Design review of a minibinder against the anti-sigma factor antagonist of Skermania sp. ID1734

Target sequence: MVQLTNVLDLSRSWRGRGEPEGTNLVNDDSISVAARWNERRVVVTVTGSVDLVTAPELESLLDSVISENPRDVIVDLTDVDSLASAGMSVLTGAYHKLGPERPLSVVADGPATARPLTLVGFADIIPIYQTLDAALAGRPHAQPDPAPGS

Starting binder: DDDEEEEEEEEELLEKLRFLRRFLIKTEKKAEEVDDEEDRRILYDFNRHLLYKIEVVIEELNN

Computed backbone of the complex, before any changes:
Amino acid sequence: MVQLTNVLDLSRSWRGRGEPEGTNLVNDDSISVAARWNERRVVVTVTGSVDLVTAPELESLLDSVISENPRDVIVDLTDVDSLASAGMSVLTGAYHKLGPERPLSVVADGPATARPLTLVGFADIIPIYQTLDAALAGRPHAQPDPAPGS
Amino acid sequence: DDDEEEEEEEEELLEKLRFLRRFLIKTEKKAEEVDDEEDRRILYDFNRHLLYKIEVVIEELNN
């Protein structure tokens, strides 16, 4: 009943405390994203840091990949050194955009990626594999449905 | 553009909202259970991103 007012109050509280203090982001945080297709499967390889500044680049690539209508999407985070909550939010959105017929899985190992993903409950909705080979083996031949009627 | 497409777009936004709120509830419960302060901070930060996405979806539904 009062959830809408609570959401609005949280947004205003966040804005009032969330003033950015960093005036110069000169550290070497960067992201590299690439999509490699093998038939209807795509592996999105992410390298570097995924944070509030870099996550939009990952989101833009994932949106482009999703628009190509893949049958199987694997996001490989093996070479990611830091995965902030902004990046996990992007993965959450990609999962929802793909829907139940186009599965998403993630490759993540270690404390920079697999640990935060498991902590926020990502493993409850998306398979997390320790290696790319495991992710590729864990998805047997999916039979695509004919074009959906609606 | 057909009337059925508008209904499907609104339904997709409503399902996205339900999904995001369910995720938020789970992460709030998890934040109450964790002992590690860094883990709790990660959960709170993820919650803030989920709340922002929820706000955007609500604005899209009202437009």
């Amino acid at each position: 009943m009062v959830q809408l007012t609570n959401v609005l109050d949280l947004s205003r509280s966040w804005r009032g405390r969330g003033e950015p203090e960093g005036t110069n982001l000169v550290n070497d945080d960067s992201i590299s994203v690439a999509a490699r297709w093998n038939e209807r499967r795509v592996v999105v390889t992410v390298t570097g840091s995924v944070d509030l500044v870099t996550a939009p680049e990952l989101e833009s690539l994932l949106d482009s990949v999703i628009s190509e209508n893949p049958r199987d999407v694997i996001v490989d985070l093996t070479d990611v050194d830091s995965l902030a909550s902004a990046g996990m939010s992007v993965l959450t959105g990609a999962y929802h955009k793909l829907g139940p017929e186009r599965p998403l899985s993630v490759v993540a190992d270690g404390p920079a990626t697999a640990r935060p993903l498991t902590l926020v409950g990502f493993a409850d909705i998306i398979p997390i594999y320790q290696t790319l080979d495991a992710a590729l083996a864990g998805r047997p031949h999916a039979q695509p449905d004919p074009a959906p009627g609606s | 553009d057909d009337d059925e497409e508008e209904e499907e777009e609104e339904e997709e936004l409503l399902e996205k909202l339900r999904f995001l709120r369910r995720f938020l509830i789970k992460t709030e419960k998890k934040a109450e259970e964790v002992d590690d302060e860094e883990d709790r901070r990660i959960l709170y930060d993820f919650n803030r991103h989920l709340l922002y996405k929820i706000e955007v979806v609500i604005e899209e539904l009202n437009n």

Every structure and every effect on binding described here comes from computation, and none has been measured.

The first variant is L43F + D45Q, and predicted affinity decreases sharply. In the binder's second helix, Leu43 rests against target Leu119 and Val120, while Asp45 grazes target Ser85. A phenyl ring may crowd that hydrophobic contact, but the variant has no reliable pose to show which edit matters.

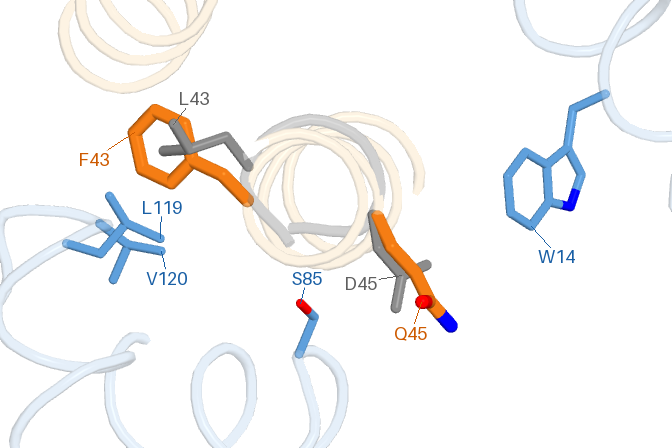
L43F + D45Q overlaid on the earlier pose near target Ser85, Leu119 and Val120, with old side chains gray, new ones orange and target residues blue. In every panel, a dashed line is a polar contact in that particular model; a bond that most other predictions lack is treated as absent in the text.

With E12M + F23Y + D39T + I42F, the modelled interface deteriorates badly, again leaving no trustworthy pose. Binder Phe23, in the first helix, sits against target Thr92, Gly121, Phe122 and Ile125. Binder Asp39 forms a salt bridge with target Arg115 and joins binder Ile42 on target Leu119. Adding a hydroxyl, removing the charge or adding bulk could each be costly here.

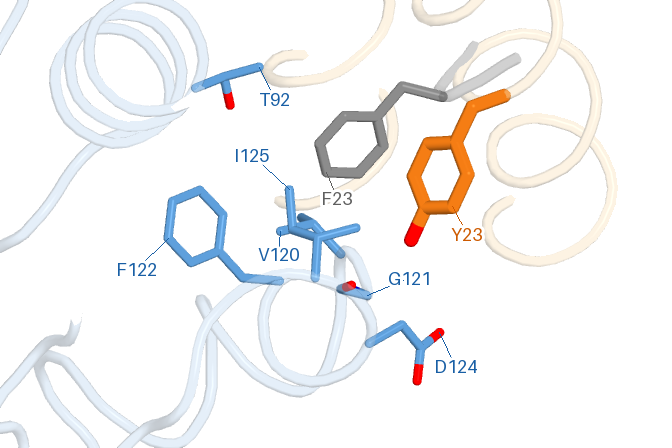
F23Y overlaid on the earlier pose, by target Thr92, Gly121, Phe122 and Ile125.

F46L + E55D also brings a large decrease in predicted affinity. Binder Phe46 spans target Ser85, Met88, Ser89 and Val120, and binder Glu55 hydrogen-bonds to target Ser11. The smaller replacements may fall short of these partners, though no dependable pose confirms it.

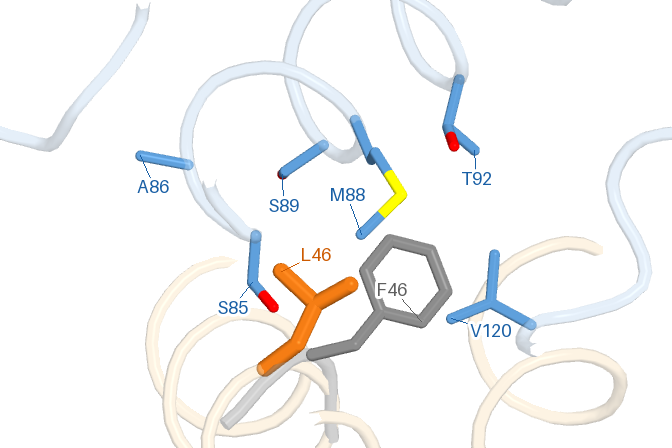
F46L overlaid on the earlier pose, by target Ser85, Met88, Ser89 and Val120.

On F23W alone, the modelled interface improves, and this variant becomes the incumbent, the design that later edits build on. Tryptophan keeps the contacts with target Thr92, Phe122 and Ile125 and adds a hydrogen bond to the backbone of target Val120. The indole probably suits the site because it combines a broad hydrophobic face with an NH donor.

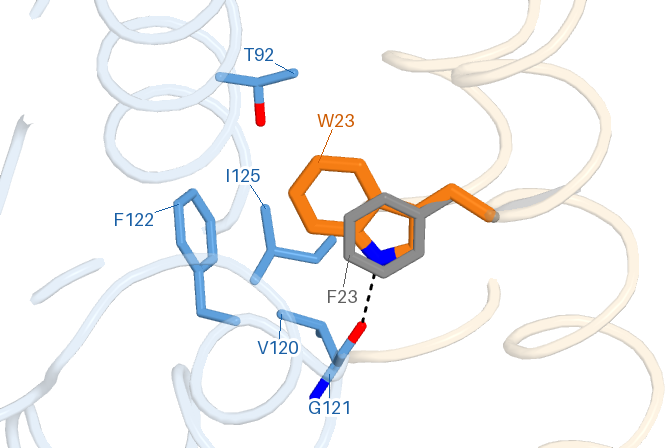
F23W among target Thr92, Val120, Phe122 and Ile125, with the old binder overlaid on the new pose.

F46Y makes predicted affinity decrease steeply. Tyrosine still touches target Met88 and Val120, but loses the contact with target Phe122 and the backbone hydrogen bond to target Ser85. The binder shifts, and its Trp23 loses the bond to target Val120. The site seems to accommodate the extra hydroxyl poorly.

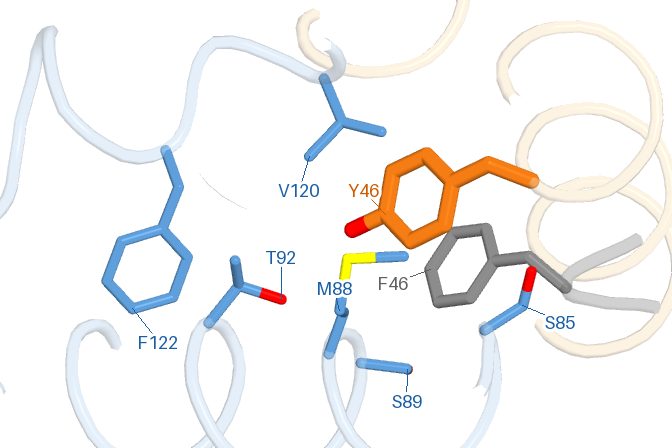
F46Y beside target Ser85, Met88, Val120 and Phe122.

E12R + K16F leaves predicted affinity about the same, and the incumbent stays. In the first helix, Phe16 lies against target His96 as lysine did, while neither residue at binder position 12 makes a steady contact. The pose shifts and sheds a few contacts, including that of binder Phe19 with target His96.

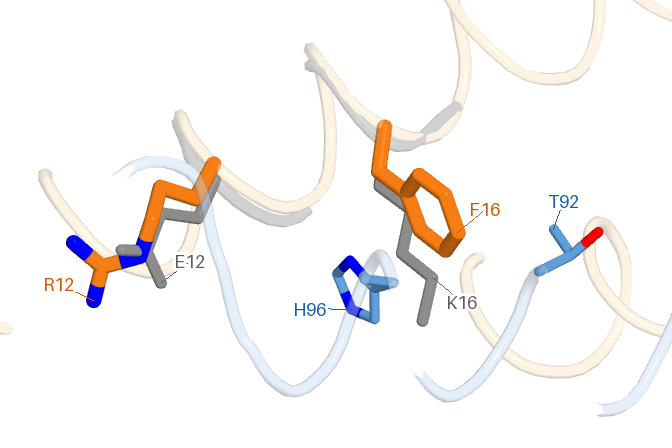
E12R + K16F near target Thr92 and His96, with the old binder overlaid on the new pose.

For K16F + F19L, predicted affinity increases, and both edits are carried forward. Binder Phe16 now reaches target Thr92 as well as His96, while binder Leu19 keeps target Tyr95 and Ile125 but releases His96. Since K16F brought no gain alongside E12R, the smaller leucine may be making room for the ring one turn away, although F19L is not tested alone.

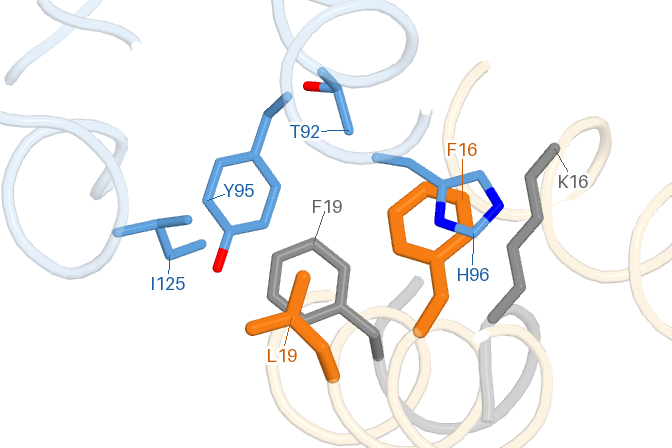
K16F + F19L against target Thr92, Tyr95, His96 and Ile125.

The modelled interface deteriorates under F16M + L24Y + D39R + L51M. Binder Met16 keeps target His96 but trades Thr92 for Tyr95, and binder Arg39 cannot form the salt bridge with target Arg115. Binder positions 24 and 51 make no steady contact before or after, so the lost ring and the reversed charge are the likelier causes.

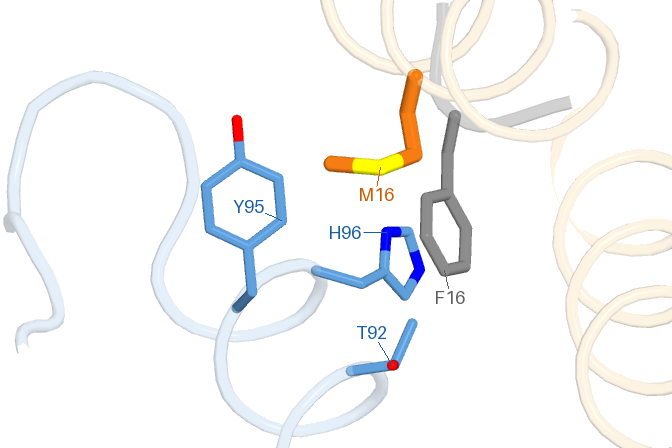
F16M near target Thr92, Tyr95 and His96.

D39R + D45Q decreases predicted affinity greatly. The binder adopts a different pose, with its Arg39 far from its former partners, hydrogen-bonded to the backbone of target His96 and Lys97 and close to the like charge of target Arg102. Binder Gln45 loses the contact aspartate made with target Ser85. The two aspartates may help fix the binder's orientation, but their roles cannot be separated here.

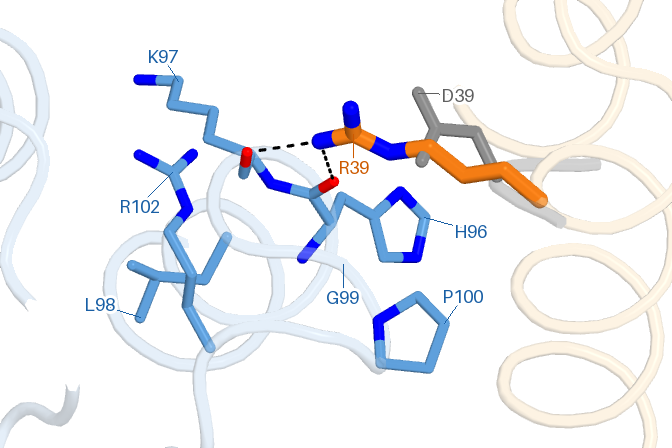
D39R near target His96, Lys97, Pro100 and Arg102, with the old binder overlaid on the new pose.

With E12R + H49A + L51T + K53L, the modelled interface improves, giving a new incumbent. Binder Arg12 settles against target His96, which glutamate only brushed. Binder Ala49 withdraws from most of the contact histidine made with target Ser85, Ala86 and Ser89, and binder Thr51 has no steady partner. Binder Leu53 keeps target Thr92 but gives up lysine's hydrogen bond to the backbone of target Ser89. Less bulk and a nonpolar neighbor for the threonine may let the second helix seat better in the shifted pose, but no edit can be credited individually.

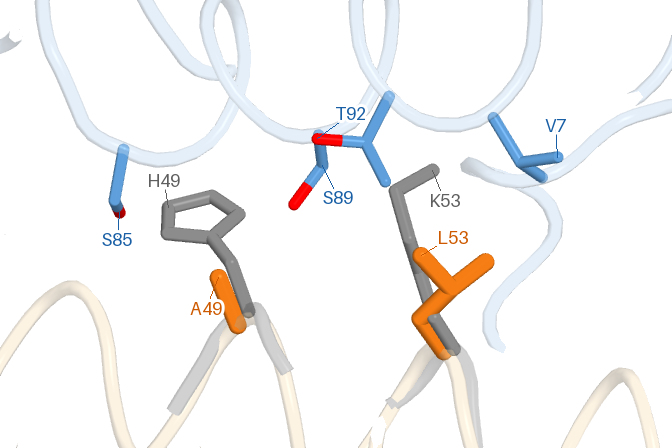
H49A + K53L near target Ser85, Ser89 and Thr92, with the old binder overlaid on the new pose.

T27V makes little difference to predicted affinity and is not kept. Valine touches target Val120 more lightly than threonine did, and binder Lys30 loses its hydrogen bond to the backbone of target Leu119. Neither contact at this end of the first helix appears decisive.

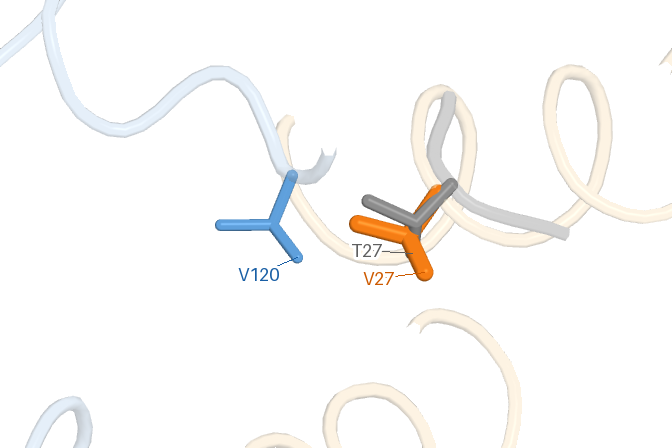
T27V beside target Val120.

Predicted affinity decreases with L13E + L43M. Binder Glu13 gains a hydrogen bond to target His96, but binder Met43 keeps only target Leu119, losing Val120 as the pose shifts. Branched leucine may fit that pair better than flexible methionine, although the new charge could also contribute.

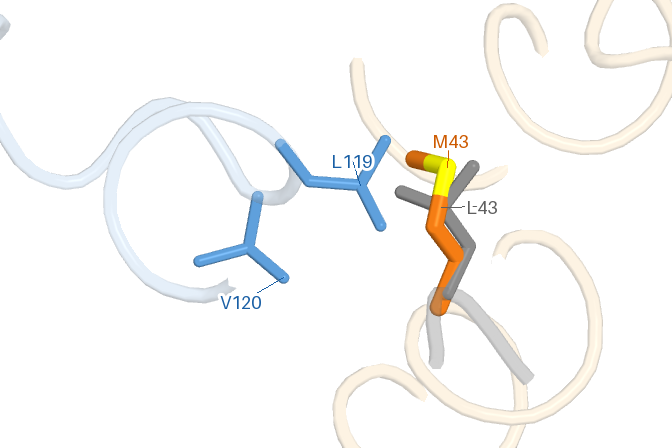
L43M next to target Leu119 and Val120.

Under L13D + L20E, the modelled interface deteriorates severely. Binder Asp13 also hydrogen-bonds to target His96, while binder Glu20 only skims target Thr92, as leucine did. The pose shifts, and binder Thr27 leaves target Val120. These contacts hardly explain so large a loss, which may reflect the cost of putting two carboxylates along the first helix's hydrophobic face.

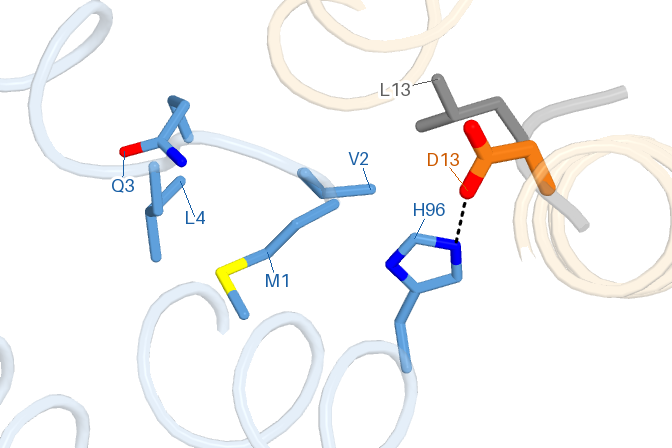
L13D with target His96 and the target's N-terminal residues Met1 to Leu4.

V34T leaves the modelled interface essentially unchanged, so the incumbent stands. The position lies in the loop between the binder's helices, and neither side chain has a steady partner on the target.

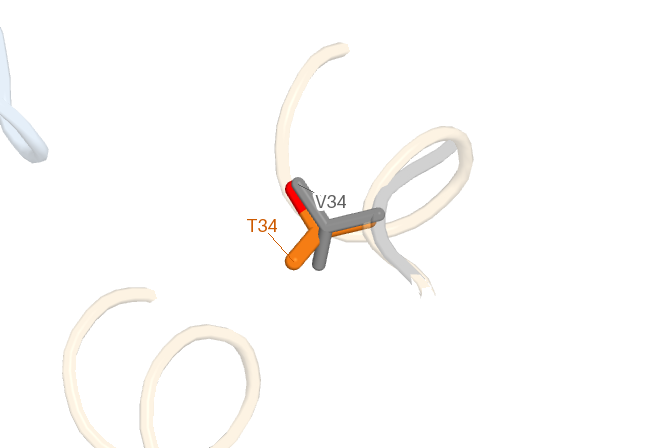
V34T, with no target residue close enough to be drawn.

E9R + D39A + A49P + E59K produces a large decrease in predicted affinity. Binder Ala39 still touches target Leu119 but loses the salt bridge to target Arg115, which pairs with binder Asp36 and Glu38 instead. Binder Pro49 rests on target Ser85, but proline lacks a backbone NH and may distort the second helix. Either change could explain the loss, while binder positions 9 and 59 stay clear of the target.

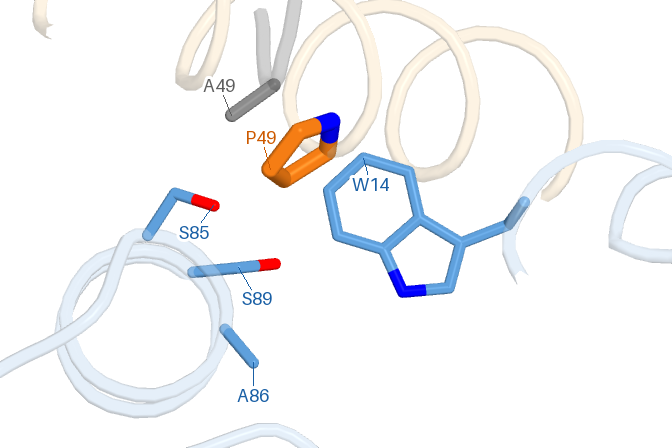
A49P near target Ser85, Ala86 and Ser89.

Predicted affinity holds roughly level with D36S + Y44E, and neither edit is retained. In the binder's loop, Ser36 gives up aspartate's slight contact with target Arg115, and binder position 44 has no steady contact either way. This second acid near the arginine seems dispensable with binder Asp39 in place.

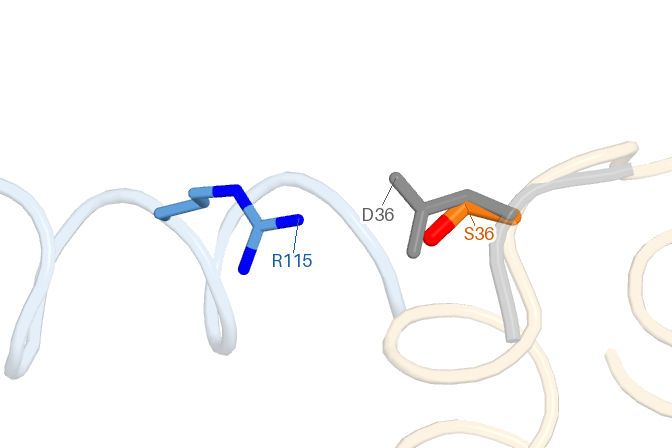
D36S near target Arg115.

L14R has no appreciable effect on the modelled interface and is not adopted. Neither leucine nor arginine at this first-helix position engages the target steadily, which probably explains the tolerance for a charge.

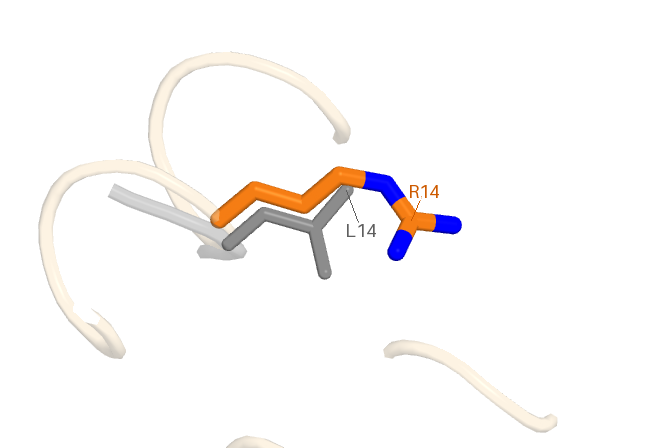
L14R, with no target residue near enough to be shown.

The best design overall carries E12R + K16F + F19L + F23W + H49A + L51T + K53L. Its interface is confidently modelled, and its predicted affinity is far higher than that of the starting binder.

Final binder: DDDEEEEEEEERLLEFLRLLRRWLIKTEKKAEEVDDEEDRRILYDFNRALTYLIEVVIEELNN

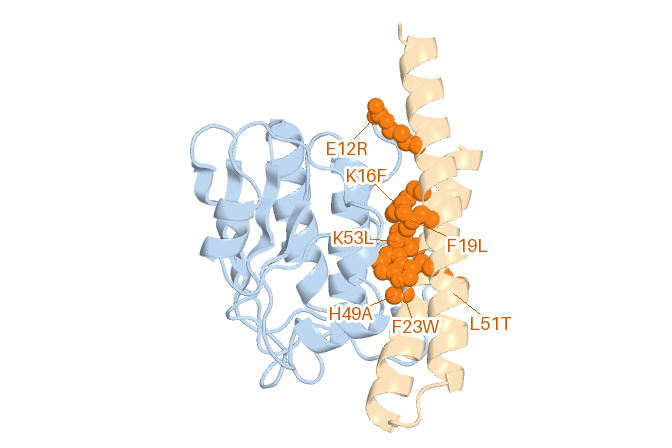
The whole final complex, with the target pale blue, the binder pale orange and side chains that differ from the start as orange spheres.

The predictions favor a binder that covers the target's largely hydrophobic surface from Met88, Thr92 and His96 across to Leu119, Val120, Phe122 and Ile125. The clearest preferences, each isolated by a single edit, are tryptophan at binder position 23, hydrogen-bonded to the backbone of target Val120, and phenylalanine rather than tyrosine at binder position 46, against target Ser85, Met88 and Val120.

Evidence from combined edits favors binder Phe16 on target Thr92 and His96, with the smaller Leu19 beside it. It also favors binder Ile42 and Leu43 on the target's Leu119 and Val120 patch, and binder Asp39 opposite target Arg115, since every variant replacing that aspartate fares worse. Binder Arg12, Ala49 and Leu53 are supported only as a group, together with Thr51.

The changes to avoid, on the same grouped evidence, are acids at binder positions 13 and 20, proline at 49, glutamine in place of Asp45 and leucine at 46. Binder positions 14, 27, 34, 36 and 44 tolerate the substitutions tried but offer no predicted gain.